The target is a predicted Co/Zn/Cd cation transporter from Lactobacillales.

Target sequence: MYVDPIISIGITLFFIQLSIKELKAAILELTFSTSKEELRETIMTIVEKELRAEEVVNFVLRTAKVGNQVIVELDVVILPATPLDTVGRQDTLRERLNRAISQQISGYFLWLNINFVGDIKWAL

Starting antibody Fv, numbered sequentially along each chain: VH: QVQLVQSGAEVKKPGSSVKVSCKASGGTFSDDDISWVRQAPGQGLEYLGYIVVDYDAANYNEKFKGRVTITADKSTSTAYMELSSLRSEDTAVYYCARSDLTVSLWTSALDVWGQGTMVTVSS VL: DVVMTQSPLSLPVTLGQPASISCRSSQSLLDQNGNPRLNWFQQRPGQSPRRLIYKGSNRVSGVPDRFSGSGSGTDFTLKISRVEAEDVGVYYCMQDSQKPWTFGQGTKLEIK

Modelled complex:
């Protein structure tokens, strides 16, 4: 009578398959993890590129990683009567930054907030 | 390797203008920012401005705004700096330098320089 | 504009001896993450400038390890542990914290 050994082998193979599946999921999760420092540098590179095309005095970048969310707060210091002094141009920059950052942090949810200020005291 | 080759030396009269070229090779020009820096004889370095090639967007040192025009031609991989209303104090070697905007500016800023173009303004 | 002040302006050094160049900025160069936006350039006689140091202390790839940078905020130092004949030239600090980006006056390093 071979029913008990066959059932035991089947149950064992099933648990092995489950364990491999769980291990693969855990390995994939670990290999896609990005360090907080690495993520910040990626975002800084993008921000510097995009703002380099604009007439800005200075900027302050704040980033945080909370689980699978990346929080980006950017304060841009501008001079009066520059192109960025208008909401239309500001919204164009918001769109460019949102697109560029989102492309480089796929796998994370982006929270992007951009403020335009005339004096750096409002960015500190 | 990226190389920047500038146009030859020029002698100009006060009140005229000069246009210096900077041809890039060995890289992707549209990914670059091209900066212009000058050095008067026996003096230090002075930043003039830059152009973000991809956006055709120039930014100038306010000291030179109104006299300096920086442009780029993607089809020839060449950046240009034009300085108008020349004065004797504009006599200098003019350098172009590039930064690679696809990587961190910590490592790529002003990482490749042209050979310099001497512009002499004399009456 | 951020003013960058170097000292000394002229630095005669004996071969094999150390050299030290100071750079002071008129305002802090620290970014929000505590990284100084300070660069060091070398210009050998008759040549274009070459960047040596970024972030105040990080060597650019291919720069000999006898060059080191230190400092934070407003006060920065470039050190050459053992000066070689090829180190002759003018050294500039440069800030890229605030536009327009500005250079120090330069320090001419010469062999005695």

Every structure and binding outcome described here is a computed prediction, and none has been measured.

## Mutant 1

This mutant has leucine in place of heavy-chain Ser104, in CDR-H3, and phenylalanine in place of light-chain Gln32, in CDR-L1. The starting design, which serves as the reference, has no reliable placement on the target, so neither original residue has assignable contacts.

The mutant scores far above it and becomes the reference. Heavy-chain Leu104 rests against Glu41 and Met44 of a target helix, and its backbone hydrogen bonds to target Thr45. Light-chain Phe32 lies against target Phe59, Val60, Ile120 and Leu124. Both new side chains probably help by burying nonpolar surface, though their contributions cannot be separated.

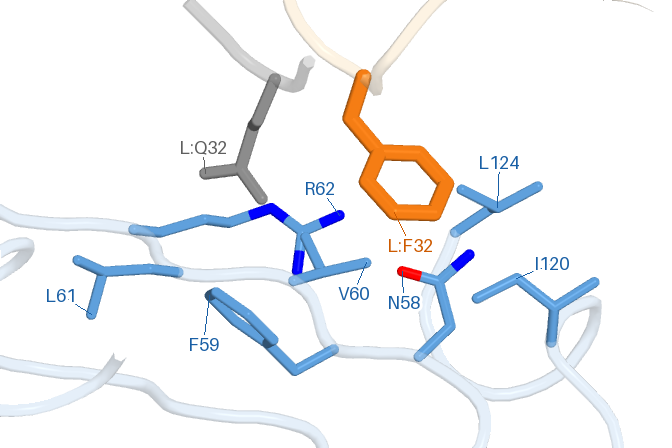
Phenylalanine (orange) in place of light-chain Gln32 (gray), with target residues including Phe59, Val60, Ile120 and Leu124 in blue. Each close-up shows one of several predicted models, with close polar atoms joined by dashes; a bond that most other predictions lack is treated as absent in the text.

## Mutant 2

Here CDR-H3 carries tyrosine in place of heavy-chain Trp106, which makes no consistent contact with the target.

The mutant ranks better and becomes the reference, carrying all three mutations forward. The tyrosine makes no consistent contact either, so the contacts do not explain the gain. The smaller ring may suit the loop's own conformation.

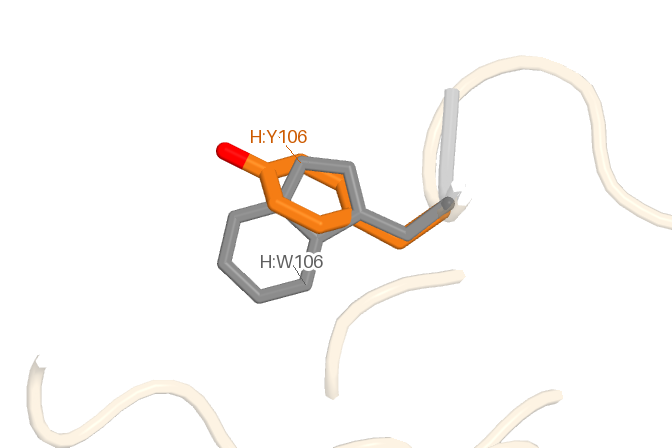
Tyrosine in place of heavy-chain Trp106, with no target residue near enough to show.

## Mutant 3

Two CDR-L1 mutations put glutamate in place of light-chain Phe32 and tyrosine in place of light-chain Arg37. In the reference, the phenylalanine contacts target Val60, Ile120 and Leu124, and the arginine forms a salt bridge with target Glu48.

This mutant is expected to be a much weaker binder, and both mutations are dropped. It has no dependable binding position. Placing a charge against a hydrophobic patch and removing an ion pair could each contribute.

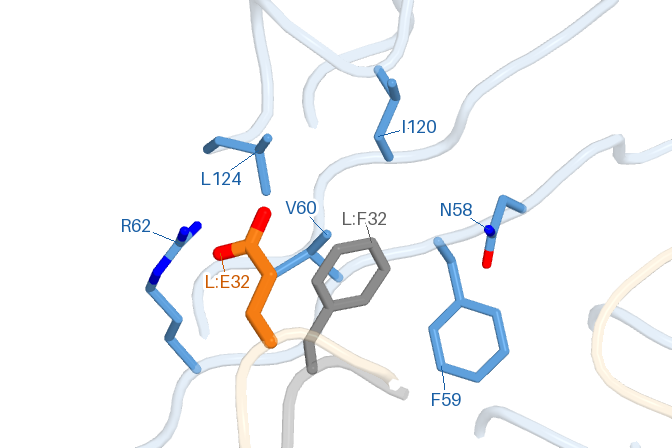
Glutamate in place of light-chain Phe32, overlaid on the reference pose near target Val60, Ile120 and Leu124.

## Mutant 4

The mutation is asparagine in place of light-chain Asp96, a CDR-L3 residue with no persistent target contact.

It scores below the reference and is not kept. The asparagine also finds no steady partner on the target, while heavy-chain Tyr55 loses its packing against target Lys49. Removing the charge may therefore act indirectly, by altering how the loops sit.

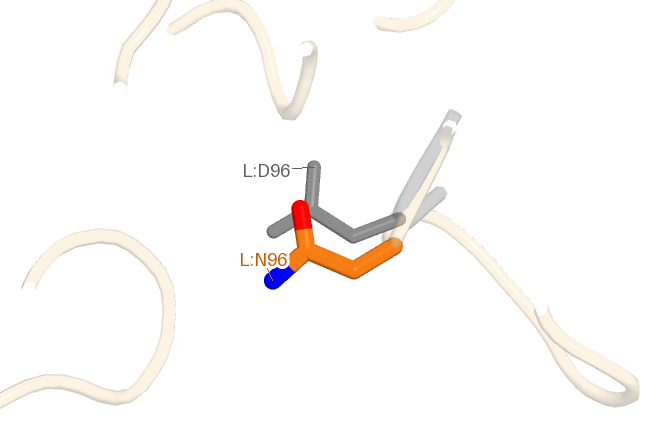
Asparagine in place of light-chain Asp96, with no target residue close enough to draw.

## Mutant 5

In CDR-H1, asparagine stands in place of heavy-chain Asp33, which forms a salt bridge with target Arg52.

The mutant ranks far worse, so the aspartate stays. The prediction no longer settles on a clear complex. Because asparagine is nearly the same size as aspartate, the missing negative charge is the likeliest cause.

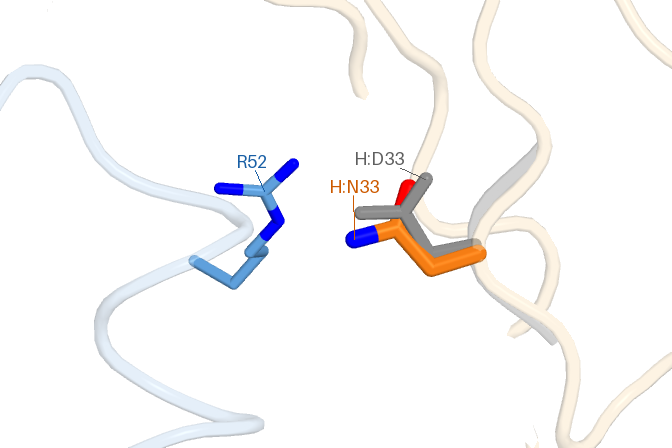
Asparagine in place of heavy-chain Asp33, overlaid on the reference pose beside target Arg52.

## Mutant 6

This mutant has arginine in place of heavy-chain Tyr50, in CDR-H2. The tyrosine lies against target Arg52 and hydrogen bonds to its backbone.

A far weaker binder is expected, and the reference stands. The mutant cannot be placed with confidence. It probably suffers both from losing the aromatic surface and from bringing a positive charge close to the target arginine.

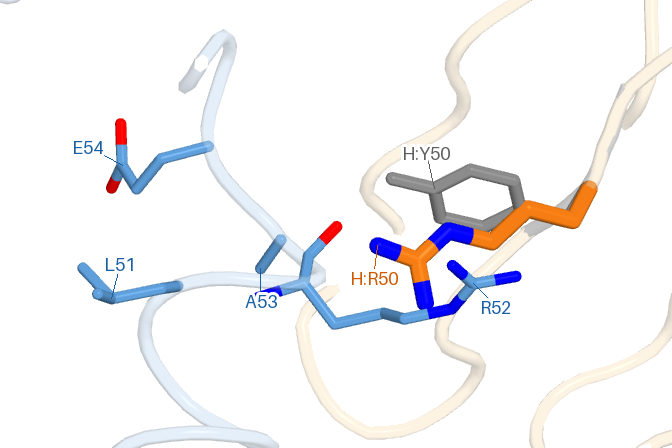
Arginine in place of heavy-chain Tyr50, overlaid on the reference pose with target Leu51, Arg52, Ala53 and Glu54.

## Mutant 7

Threonine in place of heavy-chain Asp54, in CDR-H2, is paired with tyrosine in place of light-chain Phe32. The aspartate packs against target Lys49 and forms a salt bridge with it, while the phenylalanine covers target Val60, Ile120 and Leu124.

The pair scores far below the reference and is discarded. No reliable contacts can be assigned. Threonine cannot make the ion pair, and the tyrosine hydroxyl may be costly to bury, but either mutation could dominate.

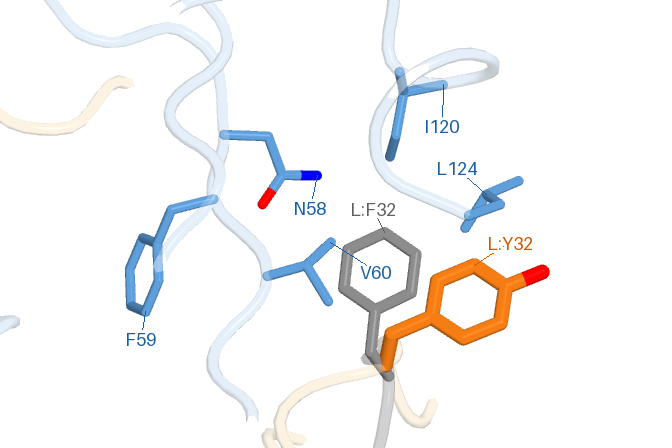
Tyrosine in place of light-chain Phe32, with target Asn58, Phe59, Val60, Ile120 and Leu124.

## Mutant 8

CDR-H3 receives glutamate in place of heavy-chain Thr102 and proline in place of heavy-chain Leu104. The threonine only grazes target Thr45. The leucine contacts target Glu41 and Met44, with a backbone hydrogen bond to Thr45.

The mutant ranks worse, and neither mutation is retained. Heavy-chain Glu102 gains a salt bridge with target Lys49, and heavy-chain Leu105 gains packing against target Glu48. The proline, however, merely brushes target Glu41, Thr45 and Glu48. It lacks both leucine's reach and a backbone NH, and the lost interactions may outweigh the new ones.

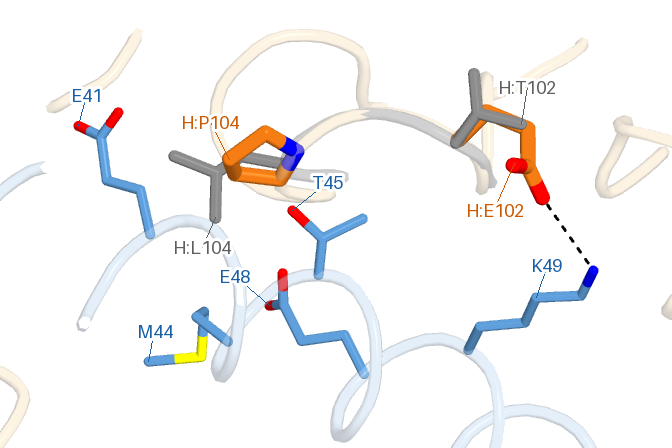
Glutamate and proline in place of heavy-chain Thr102 and Leu104, with target Glu41, Met44, Thr45, Glu48 and Lys49.

## Mutant 9

Valine appears in place of both heavy-chain Leu101 and heavy-chain Thr102, in CDR-H3. The leucine leans on target Lys49, and the threonine lightly touches target Thr45.

Ranking far worse, this mutant leaves the reference unchanged. Its position on the target is uncertain. Valine may be too short to reach the lysine's hydrocarbon stem as leucine does, although losing the threonine hydroxyl could also matter.

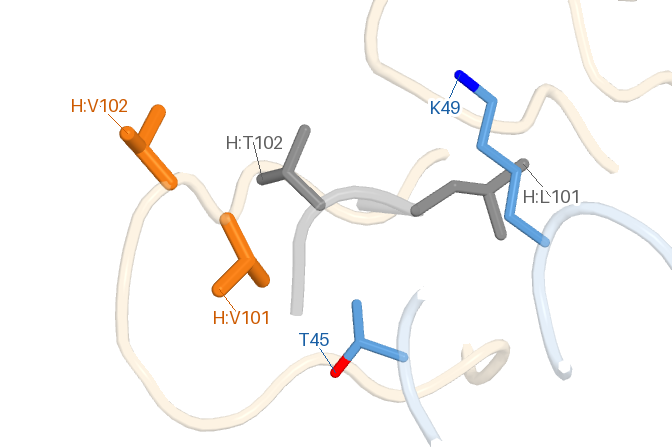
Valines in place of heavy-chain Leu101 and Thr102, overlaid on the reference pose with target Thr45 and Lys49.

## Mutant 10

The mutation is tryptophan in place of heavy-chain Asp33, the salt-bridge partner of target Arg52.

The mutant scores far below the reference and is set aside. No convincing binding mode emerges. A small neutral residue and a large one now give similar results here, which points to charge as the requirement, though the indole may add crowding.

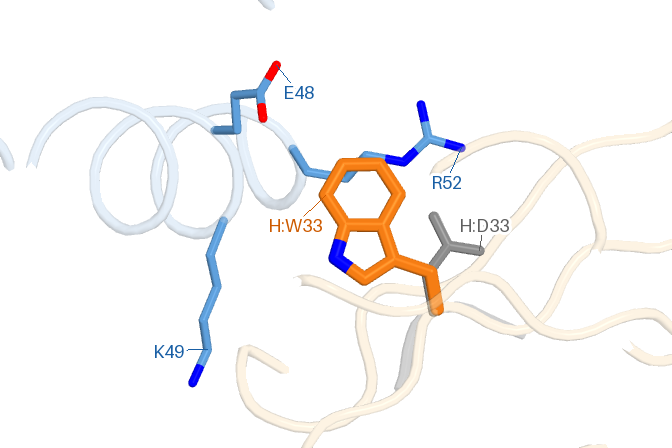
Tryptophan in place of heavy-chain Asp33, overlaid on the reference pose with target Glu48, Lys49 and Arg52.

## Mutant 11

CDR-H2 takes glutamate in place of heavy-chain Asp54 and isoleucine in place of heavy-chain Ala57. The aspartate pairs with target Lys49, and the alanine sits against target Ala53.

The result is expected to be a much weaker binder and is not carried forward. Its placement is unresolved. Since the charge is preserved, fit is the likely problem: the longer acid may misalign with the lysine, or isoleucine may crowd the close contact between two alanines.

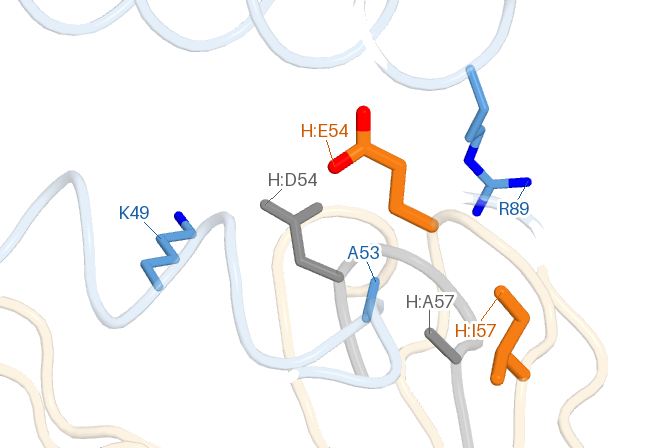
Glutamate and isoleucine in place of heavy-chain Asp54 and Ala57, with target Lys49, Ala53 and Arg89.

## Mutant 12

This mutant has proline in place of heavy-chain Leu101, which packs against target Lys49.

It ranks far worse, and the leucine is kept. The complex is too uncertain for contacts to be read. Proline probably gives up the packing on the lysine, as valine may have done in mutant 9, and could also distort CDR-H3.

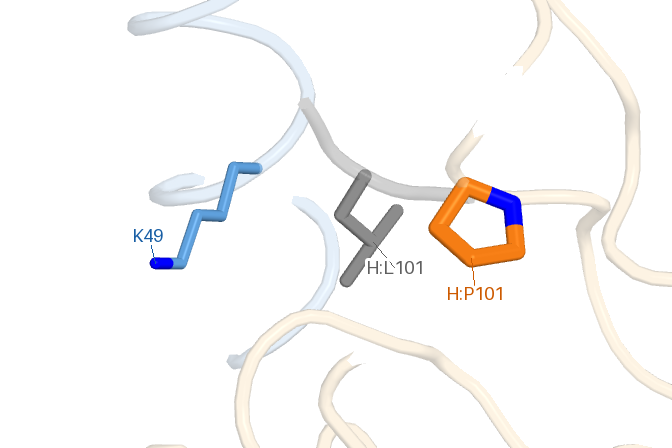
Proline in place of heavy-chain Leu101, overlaid on the reference pose beside target Lys49.

## Mutant 13

Glutamine stands in place of heavy-chain Asp54, which meets target Lys49 through packing and a salt bridge.

The mutant scores below the reference, so the aspartate remains. Glutamine hydrogen bonds to target Lys49, but heavy-chain Tyr55 no longer packs against that lysine. A neutral hydrogen bond appears to be only a partial substitute for the ion pair.

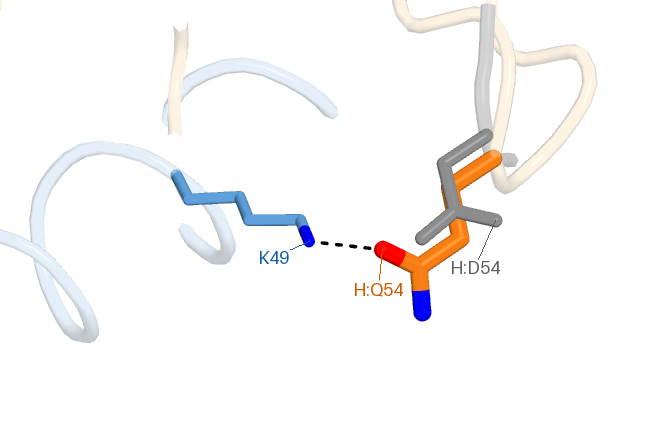
Glutamine in place of heavy-chain Asp54, with target Lys49.

## Mutant 14

The mutations are tryptophan in place of light-chain Phe32 and serine in place of light-chain Arg37. The phenylalanine contacts target Val60, Ile120 and Leu124, and the arginine pairs with target Glu48.

Together they rank far worse and are dropped. The tryptophan lies against target Arg40 instead of the hydrophobic patch, the serine makes no lasting target contact, and light-chain Asn33 loses its hydrogen bond to target Arg40. The larger ring may fit the patch poorly, but the missing salt bridge could matter as much.

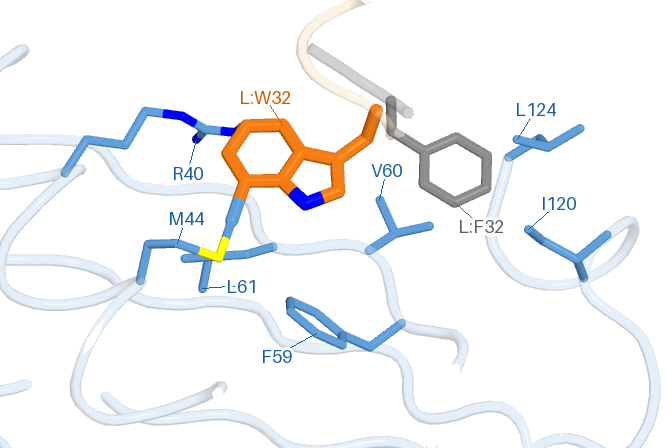
Tryptophan in place of light-chain Phe32, with target residues including Arg40, Val60, Ile120 and Leu124.

## Mutant 15

Glutamate in place of light-chain Phe32 is combined with tyrosine in place of light-chain Trp101, in CDR-L3. The phenylalanine covers the target's hydrophobic patch, and the tryptophan rests against target Arg52.

A much weaker binder is expected, and the reference holds. Of the patch, the glutamate contacts only target Val60. The tyrosine hydrogen bonds to target Arg52 rather than packing against it, and light-chain Arg37 loses its salt bridge with target Glu48. Reduced packing at either mutated position, along with the lost ion pair, plausibly accounts for the decline.

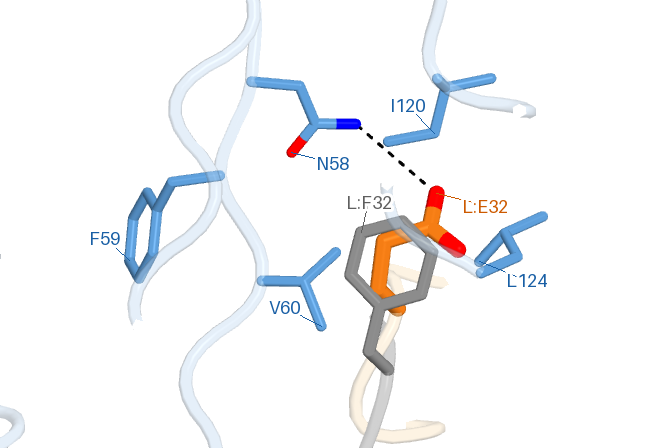
Glutamate in place of light-chain Phe32, with target Asn58, Phe59, Val60, Ile120 and Leu124.

## Mutant 16

In CDR-H2, tyrosine appears in place of heavy-chain Val52, which nestles against target Arg52 and Ala53.

This mutant scores far below the reference, and the valine stays. No well-defined complex is predicted. The aromatic ring is probably too large for the space that valine fills.

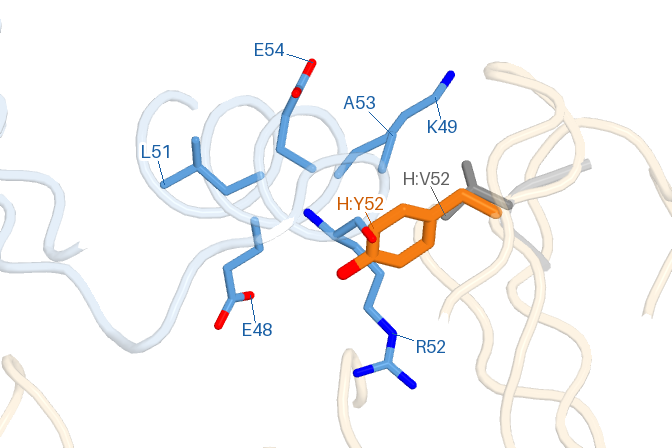
Tyrosine in place of heavy-chain Val52, overlaid on the reference pose near target Lys49, Arg52 and Ala53.

## Mutant 17

Proline in place of heavy-chain Asp54 accompanies leucine in place of light-chain Phe32. The aspartate pairs with target Lys49, and the phenylalanine contacts target Val60, Ile120 and Leu124.

The combination ranks far worse and is not kept. The antibody shifts on the target, and the proline makes no steady contact. The leucine reaches target Asn58, Val60 and Ile120, while light-chain Asn33 gains packing against target Met44 and hydrogen bonds to the backbone of target Phe59 and Leu61. These additions apparently do not offset the loss of the salt bridge, the aromatic ring or both.

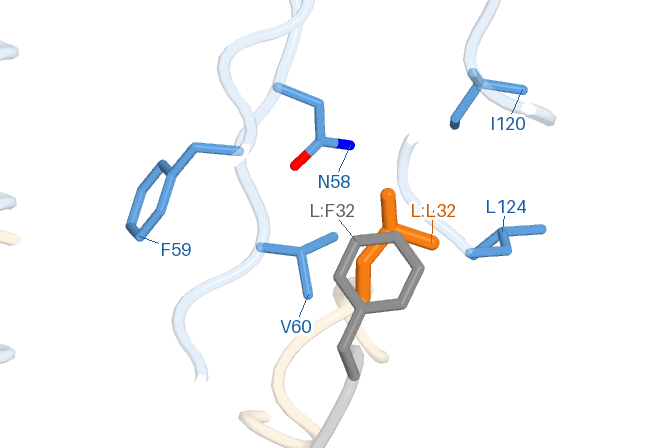
Leucine in place of light-chain Phe32, with target Asn58, Phe59, Val60, Ile120 and Leu124.

## What the predictions favor

The best design is mutant 2, with leucine in place of heavy-chain Ser104, tyrosine in place of heavy-chain Trp106 and phenylalanine in place of light-chain Gln32. It ranks far better than the start, and its interface is predicted with moderate confidence.

Its sequence is: VH: QVQLVQSGAEVKKPGSSVKVSCKASGGTFSDDDISWVRQAPGQGLEYLGYIVVDYDAANYNEKFKGRVTITADKSTSTAYMELSSLRSEDTAVYYCARSDLTVLLYTSALDVWGQGTMVTVSS VL: DVVMTQSPLSLPVTLGQPASISCRSSQSLLDFNGNPRLNWFQQRPGQSPRRLIYKGSNRVSGVPDRFSGSGSGTDFTLKISRVEAEDVGVYYCMQDSQKPWTFGQGTKLEIK

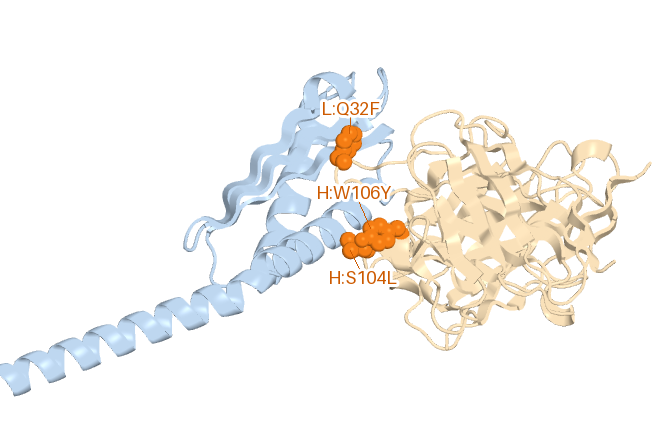
The whole complex, with the target pale blue, the antibody pale orange and side chains that differ from the start as orange spheres.

The predictions favor a binder that surrounds target Arg52 with an acid and aromatic rings. Heavy-chain Asp33 supplies the charge, heavy-chain Tyr50 and light-chain Trp101 supply packing, and heavy-chain Tyr47 adds a hydrogen bond. Beside target Ala53, compact side chains are favored at heavy-chain Val52 and, less certainly, heavy-chain Ala57.

Target Lys49 is best met by a short acid, heavy-chain Asp54, with packing from heavy-chain Leu101 and Tyr55. Target Glu48 finds an opposite charge in light-chain Arg37. Two hydrophobic contacts extend the interface: heavy-chain Leu104 against target Met44, and light-chain Phe32 against target Val60, Ile120 and Leu124. The evidence for these last three antibody positions comes only from paired mutations. Away from direct contact, the predictions prefer tyrosine to tryptophan at heavy-chain 106 and aspartate to asparagine at light-chain 96.

They disfavor neutralizing heavy-chain Asp33 or Asp54, placing a positive charge at heavy-chain 50, adding bulk at heavy-chain 52 and putting proline at heavy-chain 101. The paired mutants also suggest avoiding proline at heavy-chain 104 and charged or larger side chains at light-chain 32.